Biochemist: This site, on a carrier domain-containing protein from Actinomycetes, mixes greasy helical side chains with glutamates and an arginine. How does an antibody cover the grease while satisfying the charges?

The target is: MSDSTTANDTRDILGGYVQELIGIEEVGQDDLLLDIGGNSLIATMLANRVELAWDFRPTMIELMTCKFGELVDLCTERRGFHGK

The starting Fv, numbered sequentially along each chain, is: VH: EVQLVESGGDLVKPGGSLKLSCAASRFTFSDYGFSWVRQTPDKRLEWVATILTSGSLKYYPDSVKGRFTISRDNAKNTLYLQMSSLRSEDTAMYYCARYDDDFIAYWGQGTSVTVSS VL: DVVMTQTPLSLPVSLGDQASISCRSSQSVVNPFGITALHWYLQKPGQSPKVLMYKVSNRASGVSDRFSGSGSGTDFTLKISRVEAEDLGVYFCSQNLGVEVTFGAGTKLELK

Here is the predicted structure of the unmutated complex.
Amino acid sequence: MSDSTTANDTRDILGGYVQELIGIEEVGQDDLLLDIGGNSLIATMLANRVELAWDFRPTMIELMTCKFGELVDLCTERRGFHGK
Amino acid sequence: EVQLVESGGDLVKPGGSLKLSCAASRFTFSDYGFSWVRQTPDKRLEWVATILTSGSLKYYPDSVKGRFTISRDNAKNTLYLQMSSLRSEDTAMYYCARYDDDFIAYWGQGTSVTVSS
Amino acid sequence: DVVMTQTPLSLPVSLGDQASISCRSSQSVVNPFGITALHWYLQKPGQSPKVLMYKVSNRASGVSDRFSGSGSGTDFTLKISRVEAEDLGVYFCSQNLGVEVTFGAGTKLELK
Repeated sequence: MSDSTTANDTRDILGGYVQELIGIEEVGQDDLLLDIGGNSLIATMLANRVELAWDFRPTMIELMTCKFGELVDLCTERRGFHGK
Repeated sequence: EVQLVESGGDLVKPGGSLKLSCAASRFTFSDYGFSWVRQTPDKRLEWVATILTSGSLKYYPDSVKGRFTISRDNAKNTLYLQMSSLRSEDTAMYYCARYDDDFIAYWGQGTSVTVSS
Repeated sequence: DVVMTQTPLSLPVSLGDQASISCRSSQSVVNPFGITALHWYLQKPGQSPKVLMYKVSNRASGVSDRFSGSGSGTDFTLKISRVEAEDLGVYFCSQNLGVEVTFGAGTKLELK
């Protein structure tokens, strides 16, 4: 499975979590959680879902400061550690 | 308990370069973000660089941007600070610092950098 | 840049005194997630800084309940109910609304 396939899968899954947790239709690559309705509770719930799916947990700083596309890149990188 | 050990501090001339290391142990290195924080001779603390759990997410204040590069090697459990174009105002004790989620919770013992003719 | 102003810069005390240290930020340190990112560090003589309090009022592991933190928005206070010899050193407040971190100049707690 190529890295681009994993990145697309990560984007779809993570995007689905954000859409469900915040209650929005779309998440853009340049969106910050704080700008689209996120808060500390939503950030915690997103981290919980990522941990269940990929066995690592984004930090609060990452959830607070990273654009959605950067979170996708981070998750794509970190989920790859399980393949090694 | 968390262990952070800095090394590589030295006496260097202005315009010189130096690479600091921070060896980390007794925790899962890849789960954490890190900063370098320096303490100048007047004892003030200055943030110098941050790297998140992704090695590509790096941040610097304007005072060092373009001269300093933070990096990490998760396979070696090691944090780095590459410093170039060093100035006398870069003289300080340099601390490696680990975040607990969203605040600095642990500091190493420091490594001393002196920039002087 | 968020400027952190500590007062006093030097605080002479006798053992057993109450002590109070002020930290004021140039802007609110409450982030959009509602987290107040204000922290206190103690640097004892000859040592590196260590976390004392985080997010205003939470004591770090092993910190005596003689320490309490309070405040909101831009005005914060660290209190020591009864100063002991192991409390001497320099206290720094710090903010990190995001990844950028700024520190106060420090308050030196020292014997009269």

Structural biologist: All structures and binding outcomes here are computed, not measured. Initially, VL loops cover the target's Leu34, Ser40 and Met64, VH CDR3 meets its Met60 and Ile61, and the other VH loops reach its Glu62, Glu77 and Arg78.

Biochemist: Tell me plainly whether VH D101N helps or harms binding.

Structural biologist: It harms predicted binding. In CDR3, Asp101 hydrogen-bonds to the target's Met60 backbone and packs against Thr59 and Met60. Asparagine keeps the bond but loses Thr59, and its neutral amide may be a weaker partner than the carboxylate.

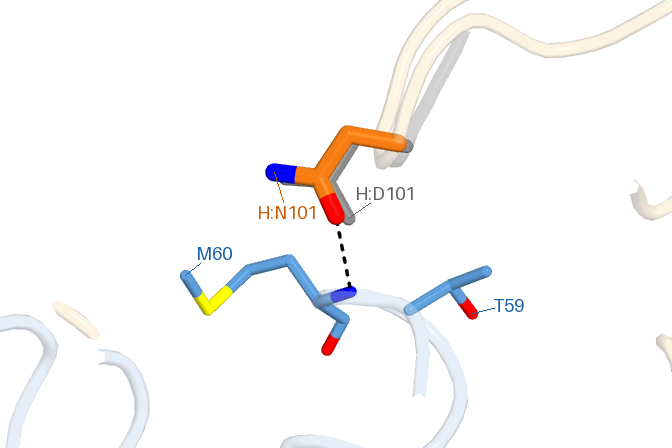
VH D101N beside target Thr59 and Met60, with the old side chain gray, the new orange and the target blue. Throughout, dashed lines are the polar contacts of just the one model drawn; the text follows the consensus of the predictions, so the two can differ.

Biochemist: Do VH L57Y, VH D102W and VL V99Q help or hurt?

Structural biologist: They hurt badly, and no reliable complex is predicted. VH Leu57 rests on the target's Glu70 and VH Asp102 on its Met60, while VL Val99 grazes its Ile61 and Thr65. The rings may be too bulky, but no substitution is isolated.

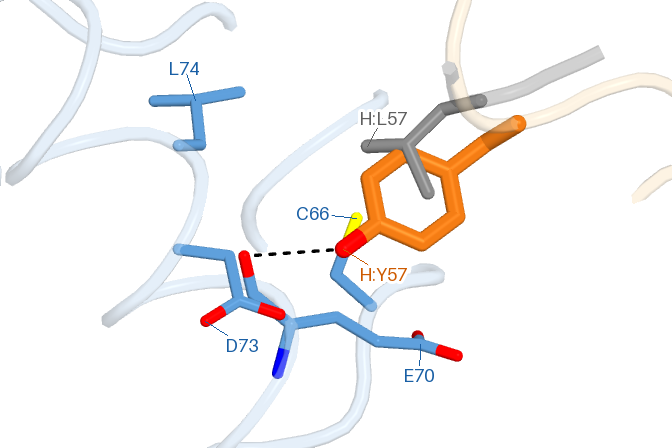
VH L57Y near target Cys66, Glu70, Asp73 and Leu74.

Biochemist: How do VH L52G, VH D101F and VL V99I affect recognition?

Structural biologist: Predicted recognition suffers greatly, with no dependable pose. Glycine removes the CDR2 side chain lying against the target's Ile61 and Glu62, and phenylalanine cannot reproduce the side-chain hydrogen bond of VH Asp101. Either could outweigh the conservative VL change.

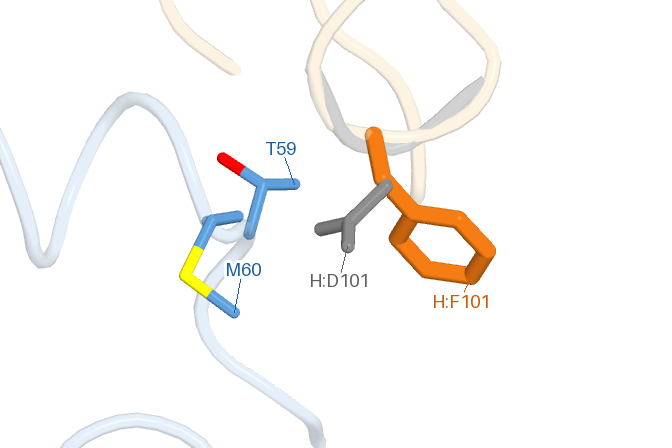
VH D101F, laid onto the earlier pose, near target Thr59 and Met60.

Biochemist: Are VH D31Q and T53V helpful or harmful?

Structural biologist: Very harmful, by prediction, leaving the pose unsettled. Asp31 in CDR1 forms a salt bridge with the target's Arg78, and Thr53 in CDR2 hydrogen-bonds to its Glu62. Glutamine lacks the charge and valine the hydroxyl, so similar shape is probably not enough.

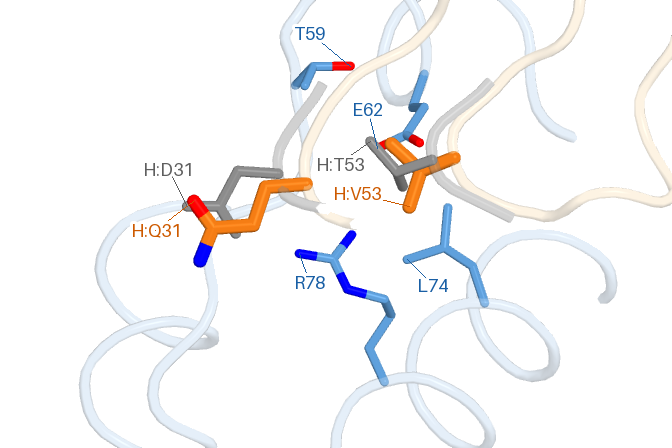
VH T53V and D31Q near target Thr59, Glu62, Leu74 and Arg78.

Biochemist: Do VH L52K and D102F help or hurt?

Structural biologist: They hurt heavily, and the model cannot place the antibody with confidence. Lysine might pair with the target's Glu62, but it also brings charge beside hydrophobic Ile61. Phenylalanine ought to suit the target's Met60, yet may not fit where aspartate did.

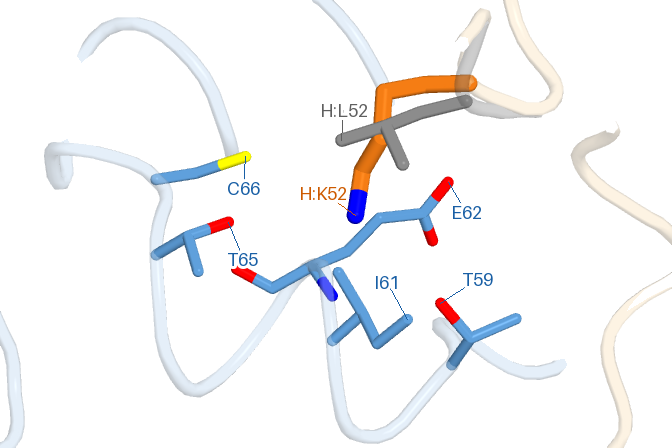
VH L52K, laid onto the earlier pose, near target Thr59, Ile61, Glu62, Thr65 and Cys66.

Biochemist: What does VH S30I do to recognition?

Structural biologist: Predicted recognition improves, and this mutant becomes the working design. Ser30 offers the target's Arg78 only a backbone hydrogen bond. Isoleucine keeps that and packs against Arg78 and Phe81, probably burying nonpolar surface that serine cannot reach.

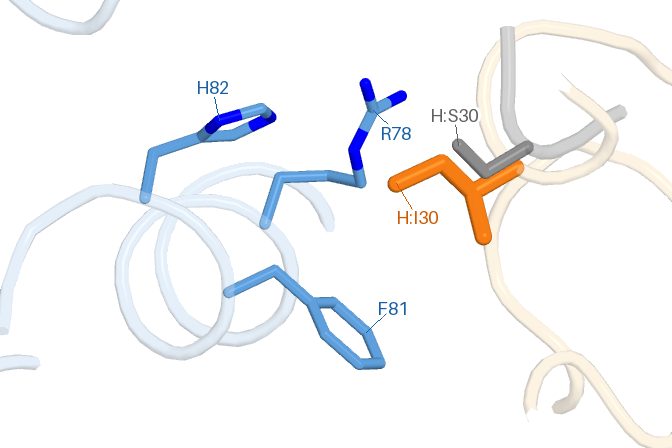
VH S30I beside target Arg78, Phe81 and His82.

Biochemist: Plainly, do VH I30L, VH D101E and VL F33L help or harm?

Structural biologist: They harm computed binding greatly. VH Leu30 keeps isoleucine's contacts, and VH Glu101 keeps aspartate's while adding a backbone bond to the target's Ile61. In VL CDR1, however, Phe33 spreads across the target's Asn39, Ser40, Ala43, Met60, Leu63 and Met64, whereas leucine reaches just Leu34, Ser40 and Met64. That shrunken coverage is the likeliest cause, though unproven.

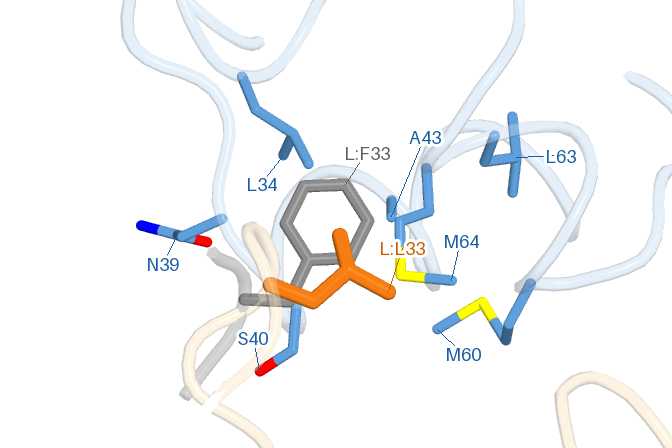
VL F33L among target Leu34, Asn39, Ser40, Ala43, Met60, Leu63 and Met64.

Biochemist: Do VH L57F, VL N31L and VL F33W help or hurt?

Structural biologist: They hurt severely, with no trustworthy pose predicted. Tryptophan may overfill the space VL Phe33 occupies. The mutant also replaces VL Asn31, which lies against the target's Met64, and puts a ring where VH Leu57 meets its Glu70, so the blame is uncertain.

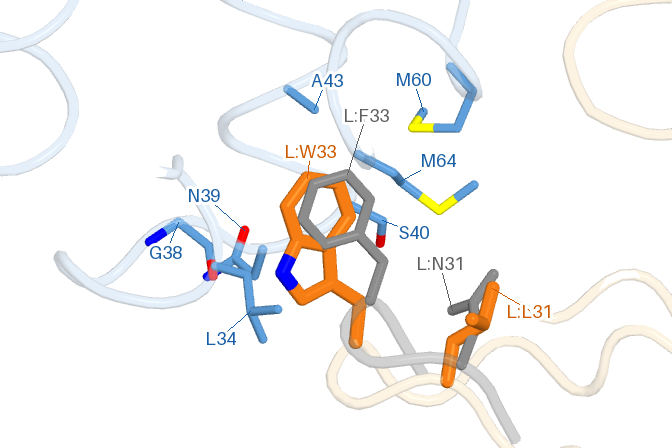
VL F33W and N31L near target Leu34, Asn39, Ser40, Met60 and Met64.

Biochemist: How does recognition respond to VH S54T, VH D101S and VL L97V?

Structural biologist: It suffers in the prediction. VH Ser54 touches the target's Leu74 and hydrogen-bonds to its Glu77; threonine touches both but loses the bond. VH Ser101 still bonds to the target's Met60 backbone but no longer packs there. VL position 97 only brushes the target's Met64 either way, so I suspect the VH losses.

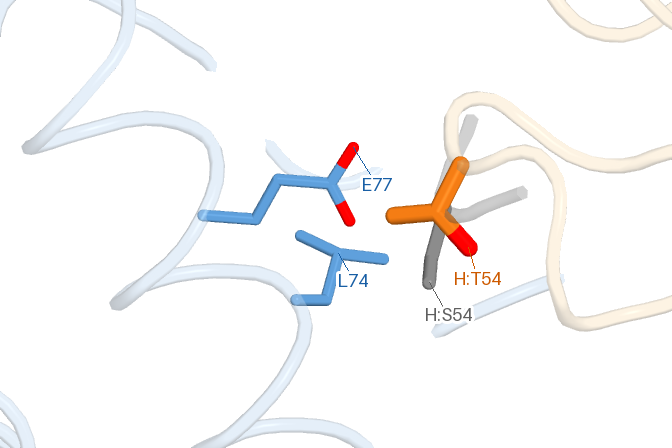
VH S54T beside target Leu74 and Glu77.

Biochemist: Is binding helped or harmed by VH D31Y, VH L52I and VL L97V?

Structural biologist: Harmed greatly, the model says, and no convincing pose emerges. Tyrosine gives up the salt bridge to the target's Arg78, while isoleucine branches closer to the backbone than leucine and may sit differently against its Glu62. The VL position is peripheral.

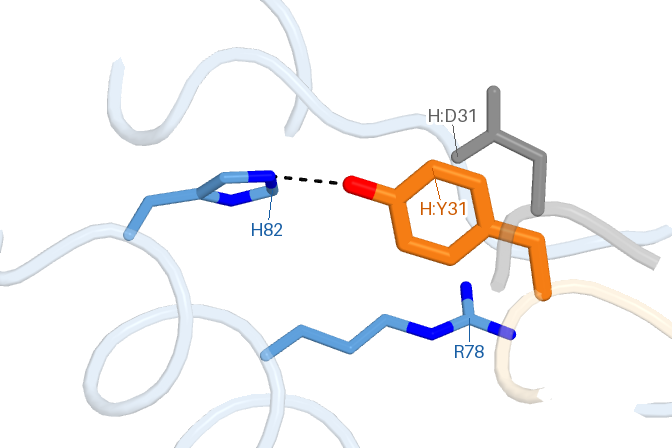
VH D31Y near target Arg78 and His82.

Biochemist: Do VH D101P, VH D102E and VL N31G help or hurt?

Structural biologist: They hurt badly, leaving the predicted placement uncertain. The aspartates lie along the target's Met60 and Ile61. Proline removes a hydrogen-bonding side chain and constrains the loop, glutamate lengthens its neighbour, and glycine strips away the VL side chain touching the target's Met64. Any could matter.

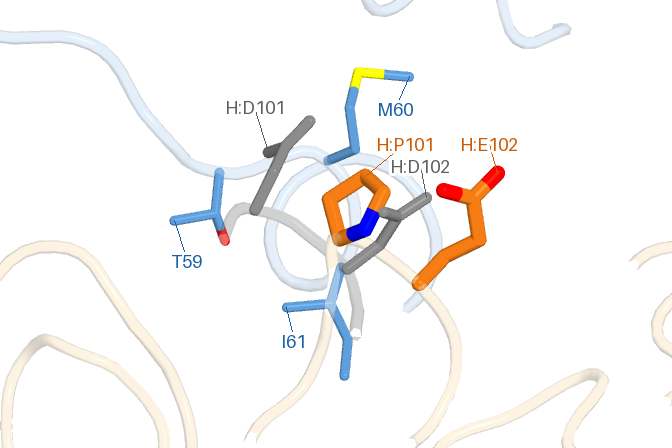
VH D101P and D102E near target Thr59, Met60 and Ile61.

Biochemist: What happens to recognition with VH D102L, VL F33H and VL V99A?

Structural biologist: Predicted recognition falls sharply, without a credible complex. Histidine is smaller and more polar than phenylalanine, probably a poor match for the target's Met60, Leu63 and Met64. VH CDR3 also loses a charge, and alanine offers less near the target's Ile61.

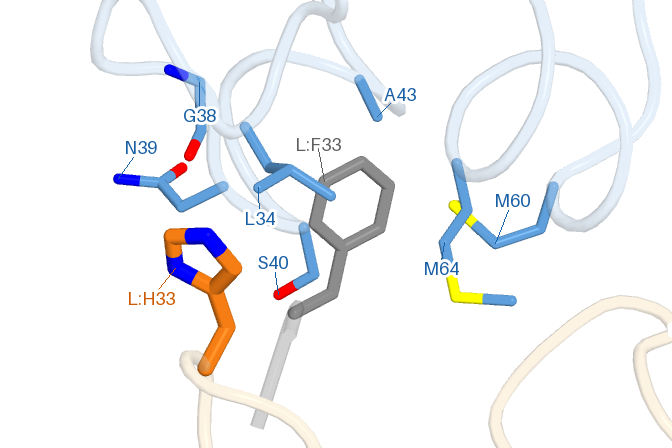
VL F33H, laid onto the earlier pose, near target Leu34, Asn39, Ser40, Met60 and Met64.

Biochemist: Tell me whether VH L57N and Y59L help or harm.

Structural biologist: They do great harm in the prediction, which finds no firm pose. Leu57 packs on the target's Glu70, while Tyr59 only skims its Thr65 and Cys66. Such modest contacts don't explain so large a drop; these residues may also support CDR2's shape.

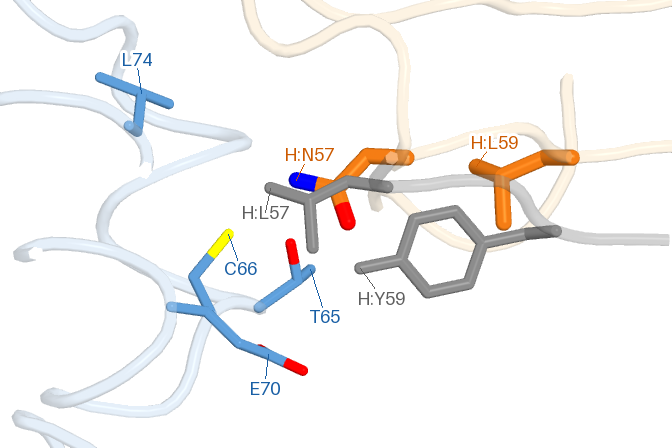
VH L57N and Y59L near target Thr65, Cys66, Glu70 and Leu74.

Biochemist: Do VH L52Y, VH S54G and VL N96D help or hurt?

Structural biologist: They hurt predicted binding greatly. VH Tyr52 adds the target's Ile61 to its Glu62 contact, but VH Gly54 loses the Glu77 hydrogen bond and Leu74 packing, and VL Asp96 loses a faint touch on Ile61. Elsewhere, VH Leu57 shifts from the target's Glu70 to Cys66, VH Tyr99 leaves Ile61 and VH Asp102 leaves Met60. Perhaps the new ring displaces its neighbours.

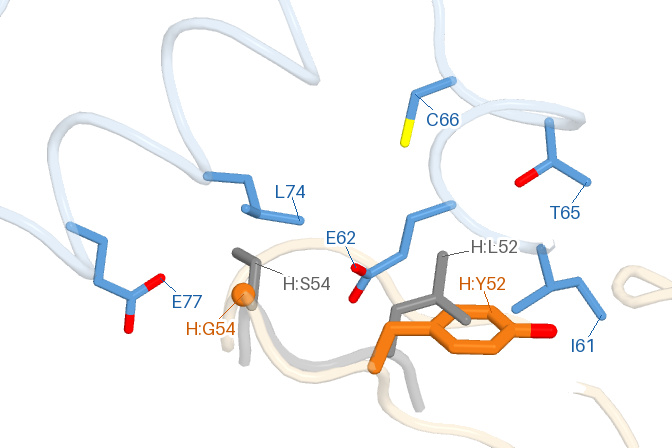
VH L52Y and S54G near target Ile61, Glu62, Thr65, Cys66, Leu74 and Glu77.

Biochemist: How is recognition affected by VH Y32H, VH G55S and VL P32G?

Structural biologist: Predicted recognition improves, and all of them enter the working design. VH Gly55 hardly reaches the target's Glu77, whereas serine hydrogen-bonds to it. VH position 32 makes no lasting contact before or after, and VL Gly32 largely gives up proline's packing on the target's Leu34 and Met64. The new bond is a plausible cause, but it isn't isolated.

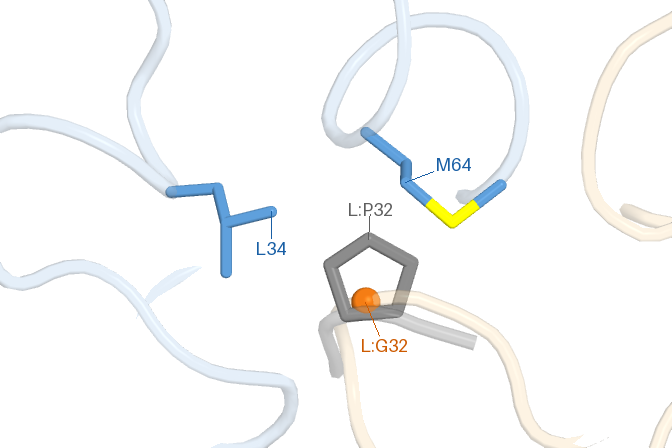
VL P32G near target Leu34 and Met64.

Biochemist: Does VL V101A help or harm binding?

Structural biologist: Neither, really, by prediction. Neither valine nor alanine at this CDR3 position touches the target consistently, so there is presumably little to lose. The working design keeps valine.

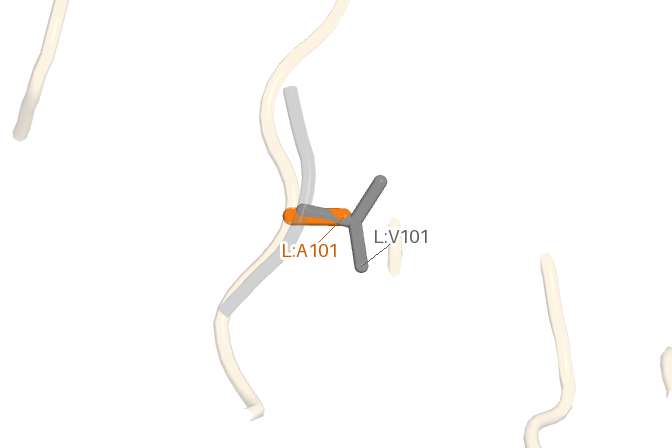
VL V101A, with no target residue close enough to draw.

Biochemist: Do VH T53D, Y99H and D102K help or hurt?

Structural biologist: They hurt severely, with no secure pose computed. Aspartate replaces a hydrogen-bond donor to the target's Glu62 with a like charge, which probably repels it. Histidine shrinks the ring against the target's Ile61, and lysine reverses the charge beside its Met60.

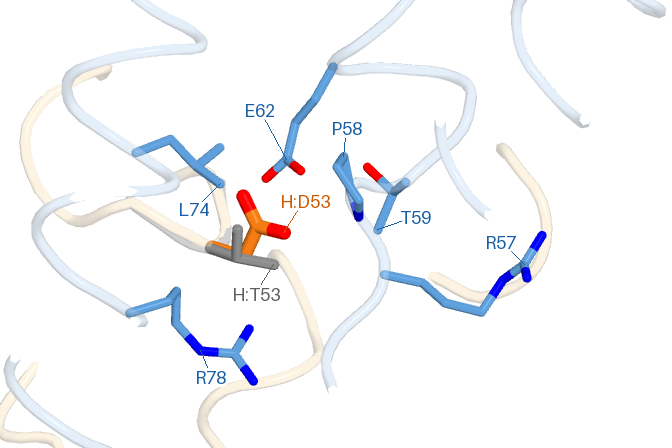
VH T53D, laid onto the earlier pose, near target Arg57, Thr59, Glu62, Leu74 and Arg78.

Biochemist: What is the effect of VH G33V and VL V99L on recognition?

Structural biologist: Recognition is predicted to improve, and both are kept. VH Gly33 has no steady contact, but valine packs against the target's Glu62. VL Leu99 extends valine's contact with the target's Ile61 to Thr65, and VH Asp101 gains a backbone-to-backbone bond with Ile61. Both substitutions seem to fill gaps, though their shares are unknown.

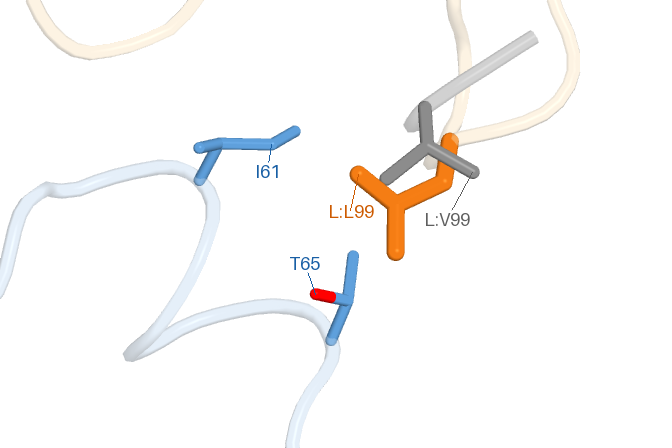
VL V99L beside target Ile61 and Thr65.

Biochemist: Which design comes out best overall?

Structural biologist: That mutant, carrying VH S30I, Y32H, G33V and G55S with VL P32G and V99L. Its predicted binding is far better than at the start, and its modelled interface is confident. VH Ile30 still packs on the target's Arg78, while framework VH Asn74 now provides the contact with its Phe81.

Its sequence is: VH: EVQLVESGGDLVKPGGSLKLSCAASRFTFIDHVFSWVRQTPDKRLEWVATILTSSSLKYYPDSVKGRFTISRDNAKNTLYLQMSSLRSEDTAMYYCARYDDDFIAYWGQGTSVTVSS VL: DVVMTQTPLSLPVSLGDQASISCRSSQSVVNGFGITALHWYLQKPGQSPKVLMYKVSNRASGVSDRFSGSGSGTDFTLKISRVEAEDLGVYFCSQNLGLEVTFGAGTKLELK

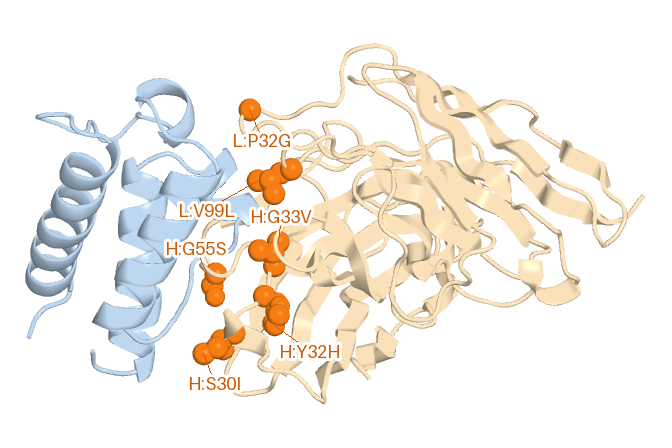
The final complex, with the target pale blue, the binder pale orange and side chains differing from the start as orange spheres.

Biochemist: So what does this target want from a binder?

Structural biologist: The predictions favor close-fitting nonpolar cover around its Met60, Ile61 and Met64: phenylalanine at VL 33, tyrosine at VH 99 and leucine at VL 99. Its charges suit precise polar partners, with VH Thr53 at Glu62, VH Ser54 and Ser55 at Glu77, and VH Asp31 at Arg78. Aliphatic side chains at VH 30, 33, 52 and 57 pack against those long charged residues and Glu70, while aspartates at VH 101 and 102 line the target's Met60 and Ile61.

They argue against resizing VL Phe33, adding rings at VH 52, 57 or 102, removing those hydrogen-bonding groups, or facing the target's Glu62 with an acid. Most of this rests on combined substitutions; the cleanest evidence favors isoleucine over serine at VH 30 and aspartate over asparagine at VH 101.